# Designing a Minibinder for a PIN Family Protein

The target was a putative toxin-antitoxin system toxin component of the PIN family, from Chloroflexota.

Target sequence: MRIAIDTNVLIAAVTRPGGTSARIVQTWLDGRLEVVASTATIREVELVLGAGWLARMVSPEVIEVLLEALRTRSVFIEQPPRILDLRLKDAGDLRLVEAAVAGGARYIVTTDREFLRARGYADVEFVTPAEFERLLGETGGQ

Starting binder sequence: MRMSLREILESVLEENPDNTDEEELARLFTVKYIKNEVEGGKMTDEAIDRGLFIFSLFYKQYLKRQ

This is the structural model for those sequences.
Amino acid sequence: MRIAIDTNVLIAAVTRPGGTSARIVQTWLDGRLEVVASTATIREVELVLGAGWLARMVSPEVIEVLLEALRTRSVFIEQPPRILDLRLKDAGDLRLVEAAVAGGARYIVTTDREFLRARGYADVEFVTPAEFERLLGETGGQ
Amino acid sequence: MRMSLREILESVLEENPDNTDEEELARLFTVKYIKNEVEGGKMTDEAIDRGLFIFSLFYKQYLKRQ
């Protein structure tokens, strides 16, 4: 199964290592999920995870290795086609949808309310970490 | 003494060269990680969860490079 992961979910994974977001990242690292990424989505993760407040909670080494994992273990789409008929307030959210569509992701895992209200775009569904974990359980580990 | 996270992983693997039990290696890493965490040193559930997650991330990248 192929997904895209919102930056805030990656933040939750590294700040709350016993939580749902952390388990999703571990499932990816175990090779049971594919994660789509692009130049733009990785750059957003770099910028957000480089914020000073996060460095007080999470070792810089952890941030560096997570970025390395995104660069080397993802389904990488360097420059996804732009989506011109989708309106999102955050340009980073639009870059995430563009990567997800181009990469053939089934889900975007997000906590963003604008995403969740939209419910999806094309064949991509927008779900919370909790909803996605439930979907994994219902599909019998597909 | 304060080791980097990579040095902690390497220490665990060097001390256990034939061990491929990922769950056991994760526990061994977590104990060393928590001891290296000078301020806490306490074996709390949050510290354990953090050690296990860090191990998973670092060990998977280590295996990729082999």
């Amino acid at each position: 199964m192929r997904i895209a992961i919102d930056t805030n979910v990656l933040i939750a994974a590294v700040t709350r290592p016993g939580g749902t977001s952390a388990r999703i990242v571990q499932t990816w690292l175990d090779g049971r999920l594919e994660v789509v990424a692009s130049t733009a989505t990785i750059r957003e993760v770099e910028l957000v995870l480089g914020a000073g407040w996060l460095a007080r909670m999470v070792s810089p080494e952890v941030i560096e290795v997570l970025l390395e994992a995104l660069r080397t273990r993802s389904v990488f789409i360097e420059q996804p086609p732009r989506i011109l008929d989708l309106r999102l307030k955050d340009a980073g959210d639009l870059r995430l949808v563009e990567a997800a569509v181009a990469g053939g992701a089934r889900y975007i895992v997000t906590t963003d309310r604008e995403f969740l209200r939209a419910r999806g775009y094309a064949d991509v569904e927008f779900v919370t970490p909790a909803e996605f974990e439930r979907l994994l359980g219902e599909t019998g580990g597909q | 003494m304060r080791m980097s996270l990579r040095e902690i992983l390497e220490s665990v693997l060097e001390e256990n060269p034939d061990n491929t039990d990922e769950e056991e290696l994760a526990r061994l890493f977590t104990v060393k990680y928590i001891k290296n965490e000078v301020e806490g040193g306490k074996m709390t559930d949050e510290a354990i969860d953090r050690g296990l997650f860090i191990f998973s991330l670092f060990y998977k990248q280590y295996l990729k490079r082999q």

Nothing was tested in the laboratory; all structures and effects on binding are a model's predictions.

## Step 1: Lysine in place of Ser56

With lysine in place of the binder's Ser56, the design came out behind the starting sequence, the initial baseline, in the prediction. The serine, in the third helix, had only grazed the target's Gln26 and Leu29. The variant could not be placed reliably on the target, so its contacts offered no explanation.

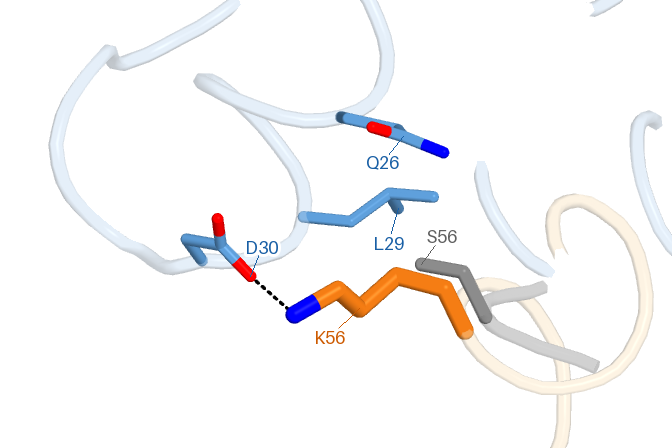
Lysine in place of Ser56 near target Gln26, Leu29 and Asp30, with the old side chain gray, the new one orange and target residues blue. Only one of the repeated predictions is pictured each time, with dashes for its possible hydrogen bonds; a bond that most other predictions lack is treated as absent in the text.

## Step 2: Tyrosine in place of Arg65

Tyrosine in place of Arg65, near the end of the binder's third helix, made binding much less likely, by the model. The arginine had formed a salt bridge with the target's Glu68. Uncharged tyrosine cannot make that pairing, which may explain why no dependable binding arrangement emerged.

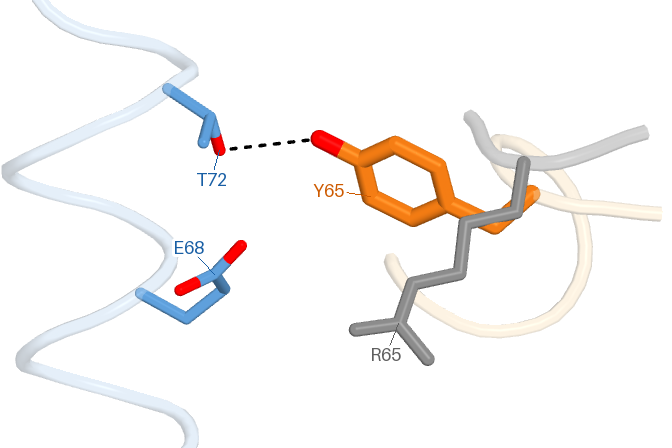
Tyrosine in place of Arg65, with target Glu68 and Thr72.

## Step 3: Tyrosine in place of Phe58

A binder with tyrosine in place of Phe58 was predicted to bind far more weakly. From the third helix, the phenylalanine had rested against the target's Glu61, Val62 and Val65. The variant's placement was uncertain, but its added hydroxyl may have been crowded or left without a hydrogen-bond partner beside the valines.

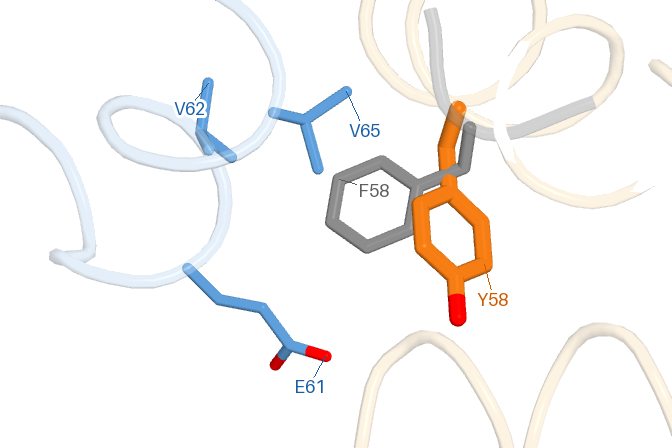
Tyrosine in place of Phe58, with target Glu61, Val62 and Val65.

## Step 4: Arginine in place of Gln61

Arginine in place of the binder's Gln61 came out far behind in the prediction. This third-helix glutamine had lain against the target's Val65, Ala69 and Arg73 and hydrogen-bonded to its Thr72. No convincing complex was found for the variant, perhaps because a longer, positive side chain fitted poorly near the target's arginine.

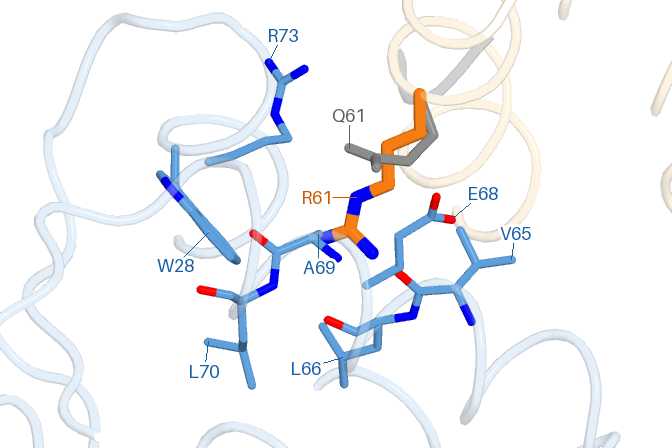
Arginine in place of Gln61, overlaid on the baseline's pose, with target residues including Val65, Glu68, Ala69 and Arg73.

## Step 5: Isoleucine in place of Leu57

With isoleucine in place of Leu57 in its third helix, the design was expected to be a much weaker binder. Leucine had nestled among the target's Leu29, Val65 and Leu66, whereas the variant had no well-defined fit. Isoleucine is similarly hydrophobic but branches nearer the backbone, suggesting that shape mattered here.

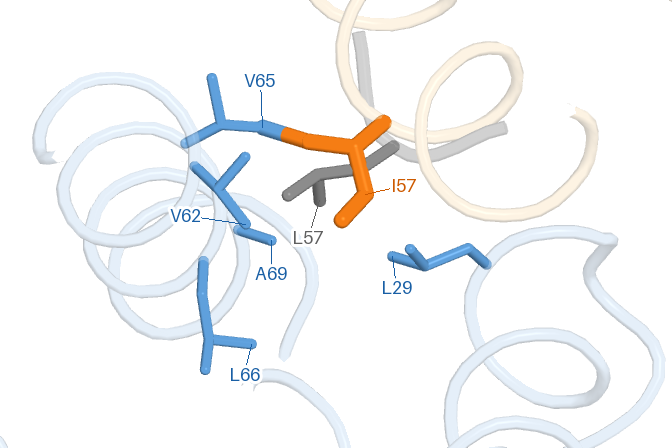
Isoleucine in place of Leu57, with target Leu29, Val62, Val65, Leu66 and Ala69.

## Step 6: Valine in place of Phe53

Valine in place of the binder's Phe53 left the design far less likely to bind, by the model. The ring had reached from the third helix to the target's Val14, Pro17, Ala22, Val25 and Gln26. Valine was probably too small to fill this largely nonpolar site, and the variant's docking was unresolved.

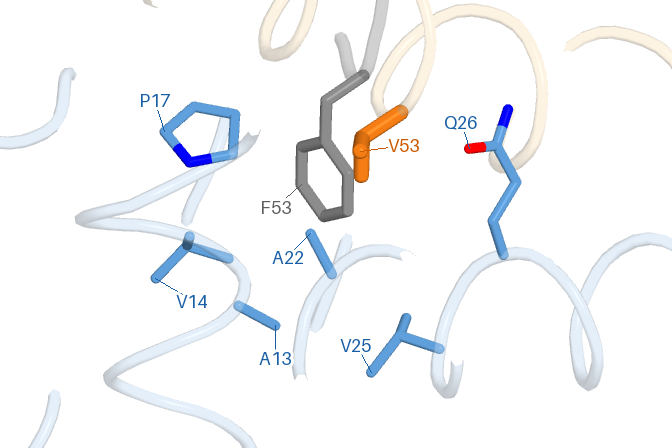
Valine in place of Phe53, with target Ala13, Val14, Pro17, Ala22, Val25 and Gln26.

## Step 7: Arginine in place of Glu46

The binder with arginine in place of Glu46 was predicted to bind more weakly. This third-helix glutamate had made no lasting contact with the target, and the variant yielded no trustworthy complex. The contacts therefore did not explain the cost of reversing the charge.

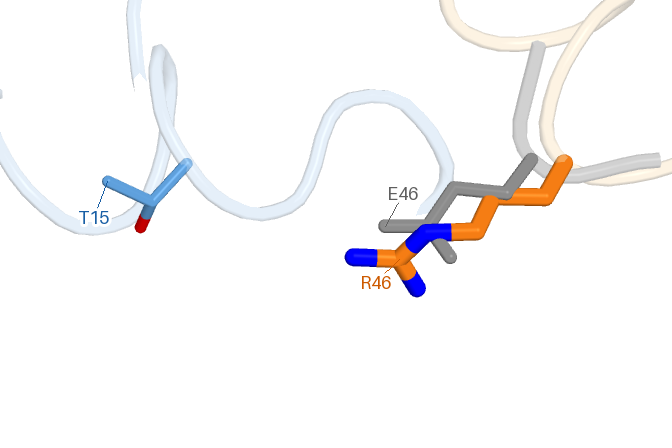
Arginine in place of Glu46, with target Thr15.

## Step 8: Glutamate in place of Arg65

Glutamate in place of the binder's Arg65 fell far behind in the prediction, leaving the starting sequence as the baseline. The change put a negative charge where arginine had paired with the target's Glu68, and no reliable placement resulted. Repulsion may have contributed, but neutral tyrosine had also fared badly, pointing to the lost salt bridge as the shared cause.

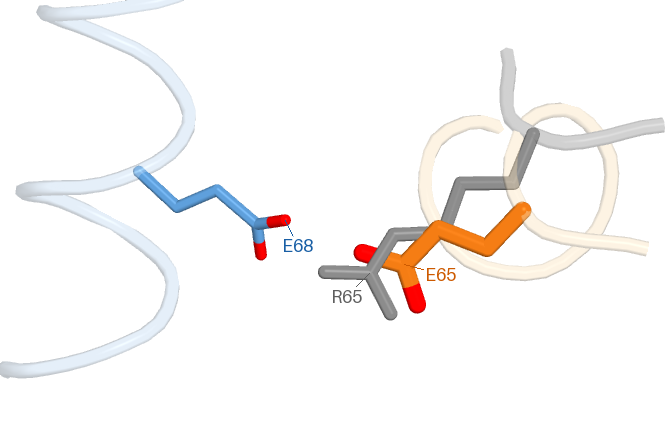
Glutamate in place of Arg65, overlaid on the baseline's pose, with target Glu68.

## Step 9: Histidine in place of Lys64

With histidine in place of Lys64, late in its third helix, the binder was predicted to bind far more tightly and became the new baseline. Lysine had touched the target's Thr72 and Arg73 and hydrogen-bonded to the Thr72 backbone. Histidine kept only the Arg73 contact. Being mostly uncharged at neutral pH, it may have been a more comfortable neighbor for that positive side chain.

Elsewhere, the binder's Arg50 gained a hydrogen bond to the backbone of target Thr15. Binder Lys60 lost its backbone hydrogen bond to target Arg73, and binder Gln61 no longer leaned on that arginine. The benefit may thus have involved a wider adjustment of the interface.

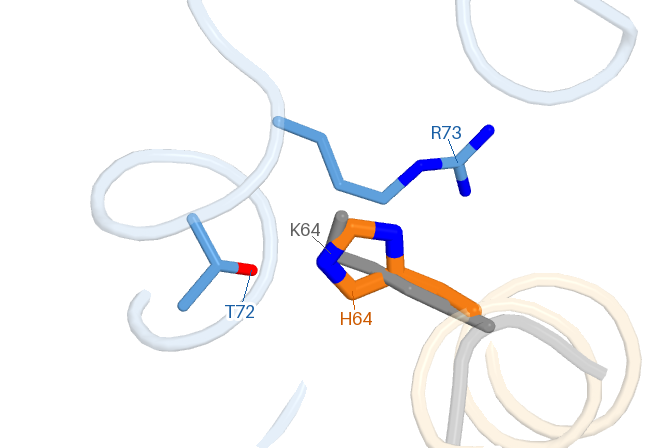
Histidine in place of Lys64, with target Thr72 and Arg73.

## Step 10: Isoleucine in place of Phe58

Isoleucine in place of Phe58 was expected to give a much weaker binder than the new baseline. The change removed the ring that had covered the target's Glu61, Val62 and Val65, and left the binding geometry in doubt. Taken with the tyrosine result, this suggested a need for a side chain both flat and nonpolar.

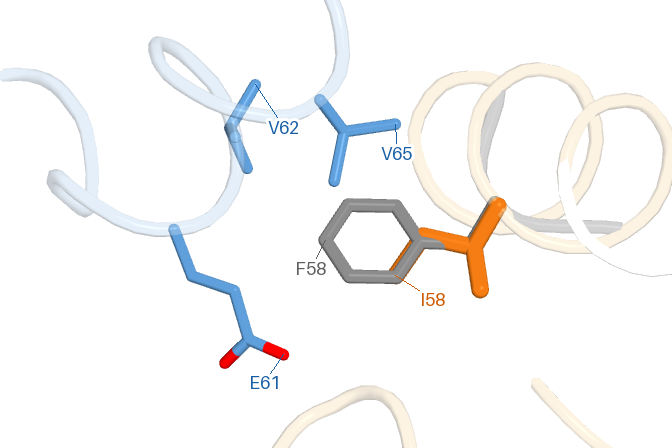
Isoleucine in place of Phe58, with target Glu61, Val62 and Val65.

## Step 11: Glycine in place of Gln61

By the model, glycine in place of the binder's Gln61 made binding far less likely. Glutamine had sat against the target's Val65 and Ala69, while the variant found no clear seat. Glycine has no side chain and tends to destabilize helices, and either property could have mattered.

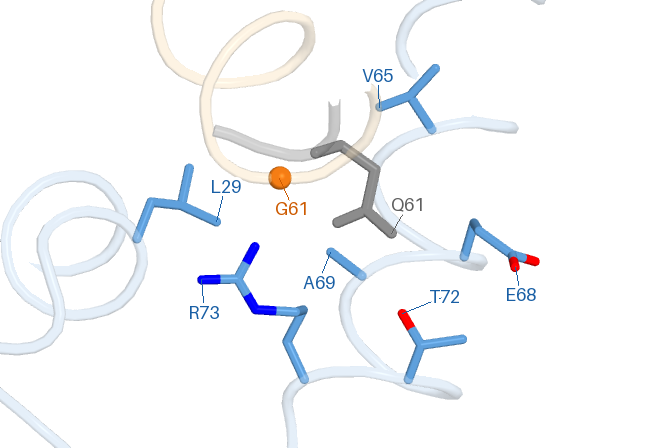
Glycine in place of Gln61, with target residues including Val65, Ala69 and Thr72.

## Step 12: Glutamate in place of Ser4

Glutamate in place of Ser4, in a loop near the binder's amino terminus, came out behind in the prediction. Serine had just brushed the target's Glu61. Glutamate pressed against it, bringing negative charges together, and their repulsion probably outweighed the added contact.

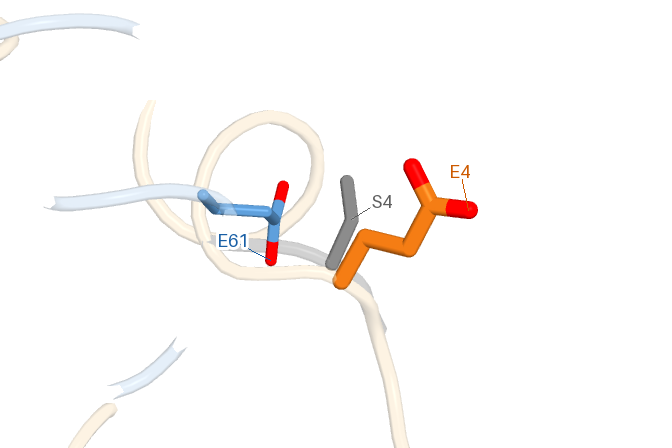
Glutamate in place of Ser4, with target Glu61.

## Step 13: Tyrosine in place of Ile54

Weaker binding was predicted for tyrosine in place of Ile54, in the binder's third helix. Both side chains met the target's Val62. With tyrosine, however, binder Asp49 lost contact with target Pro17, and binder Arg50 lost its hydrogen bonds to the backbone of target Val14 and Thr15. The bulkier ring may have nudged this part of the helix away.

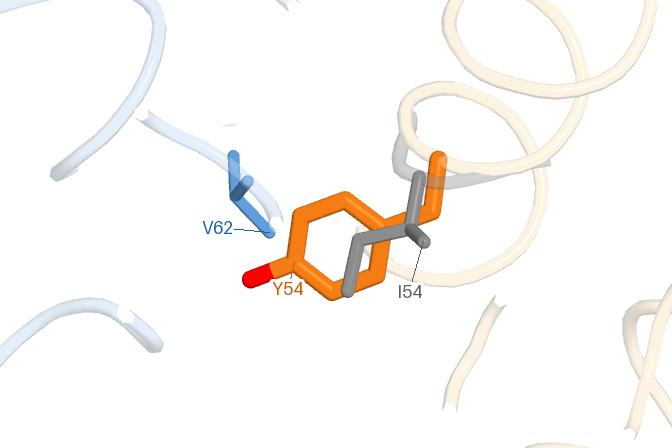
Tyrosine in place of Ile54, with target Val62.

## Step 14: Glutamine in place of Lys60

Glutamine in place of Lys60, also in the third helix, was expected to make the binder weaker. It preserved the contact with the target's Leu29 but gave up a salt bridge to the target's Asp30. The lysine's charge therefore appeared to be useful.

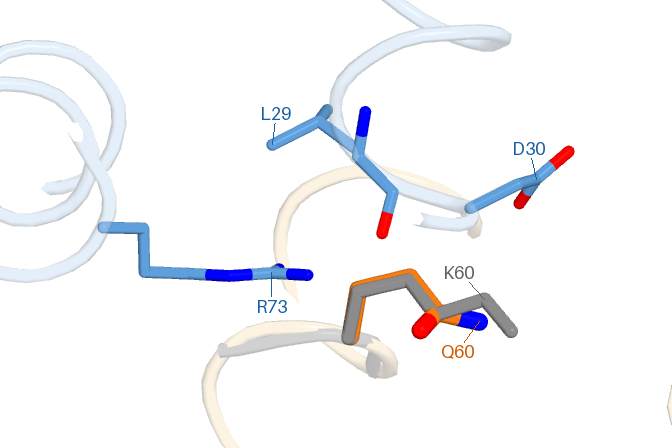
Glutamine in place of Lys60, with target Leu29, Asp30 and Arg73.

## Step 15: Tryptophan in place of Lys60

Tryptophan in place of the binder's Lys60 came out far behind in the prediction. It spread across the target's Leu29, Val65, Glu68, Ala69 and Arg73, and new hydrogen bonds joined binder Ser56 to target Gln26 and binder Gln61 to target Glu68.

Yet the salt bridge to target Asp30 vanished, and the binder's Asp49, Gln61 and His64 parted from the target's Pro17, Ala69 and Arg73, respectively. Tryptophan seemed to compound the loss of charge by disturbing other interface residues.

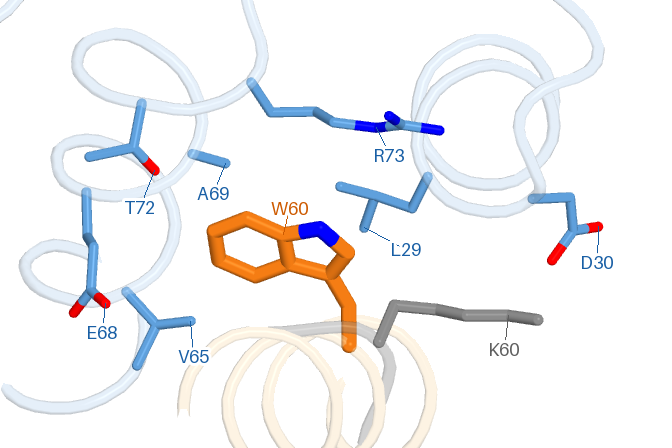
Tryptophan in place of Lys60, with target residues including Leu29, Asp30, Val65 and Arg73.

## Step 16: Lysine in place of Ser56

Lysine in place of Ser56, now in a binder carrying His64, was predicted to bind more tightly, and the change joined the baseline. Where serine had only skimmed the target's Gln26, Leu29 and Asp30, lysine lay against them and formed a salt bridge with Asp30. Its hydrocarbon stem and charged tip plausibly suited this mixed surface.

The same change had come out behind in step 1. Its value evidently depended on the binder's residue at position 64, although the contacts did not establish why.

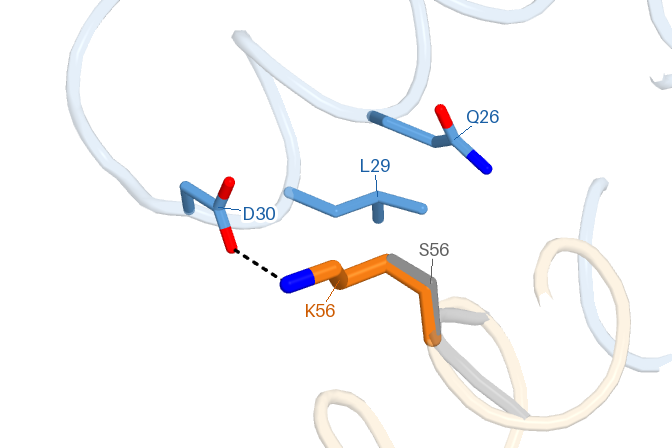
Lysine in place of Ser56, with target Gln26, Leu29 and Asp30.

## Step 17: Lysine in place of Arg27

Lysine in place of Arg27, in the binder's second helix, came out about level in the prediction and was not kept. Neither residue made a persistent target contact and both are positive, so the interface was probably little affected.

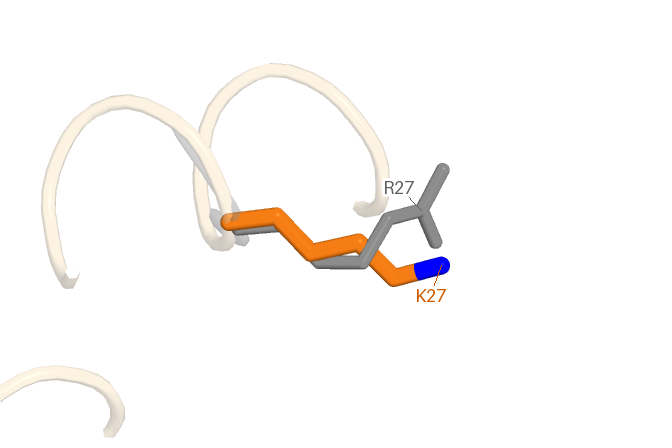
Lysine in place of Arg27, with no target residue near enough to be drawn.

## What the predictions favored

The best design combined histidine in place of Lys64 with lysine in place of Ser56, and was expected to be a far stronger binder than the starting design.

Final binder sequence: MRMSLREILESVLEENPDNTDEEELARLFTVKYIKNEVEGGKMTDEAIDRGLFIFKLFYKQYLHRQ

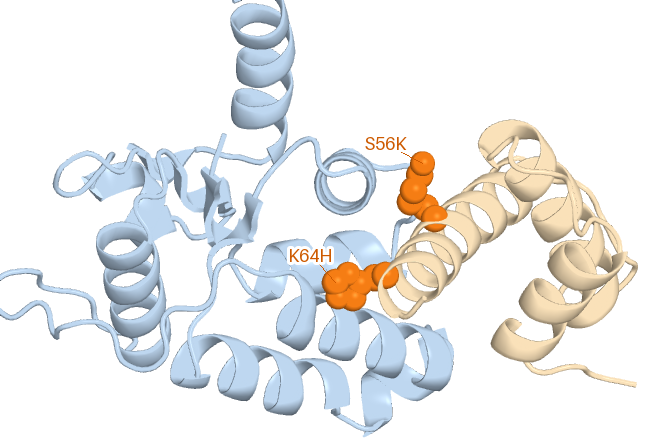
The whole final complex, with the target pale blue, the binder pale orange and the changed side chains, Lys56 and His64, as orange spheres.

The predictions favored an interface carried by the binder's third helix. Its hydrophobic core comprised Phe53 in the site around target Val14 and Val25, Ile54 against target Val62, Leu57 against target Leu29 and Leu66, and Phe58 over target Val62 and Val65. Even seemingly conservative changes in this core were disfavored.

Around it, the model preferred binder Lys56 and Lys60 beside target Asp30, and binder Arg65 beside target Glu68. It also favored histidine over lysine at binder position 64, next to target Arg73, and Lys56 helped only once that histidine was present. The binder's Arg50 supplied hydrogen bonds to the target backbone, while its neutral, polar Gln61 bonded to target Thr72.

The predictions argued against removing those salt bridges, adding bulky rings at binder positions 54 or 60, putting arginine or glycine at binder position 61, or bringing an acidic side chain close to the target's Glu61.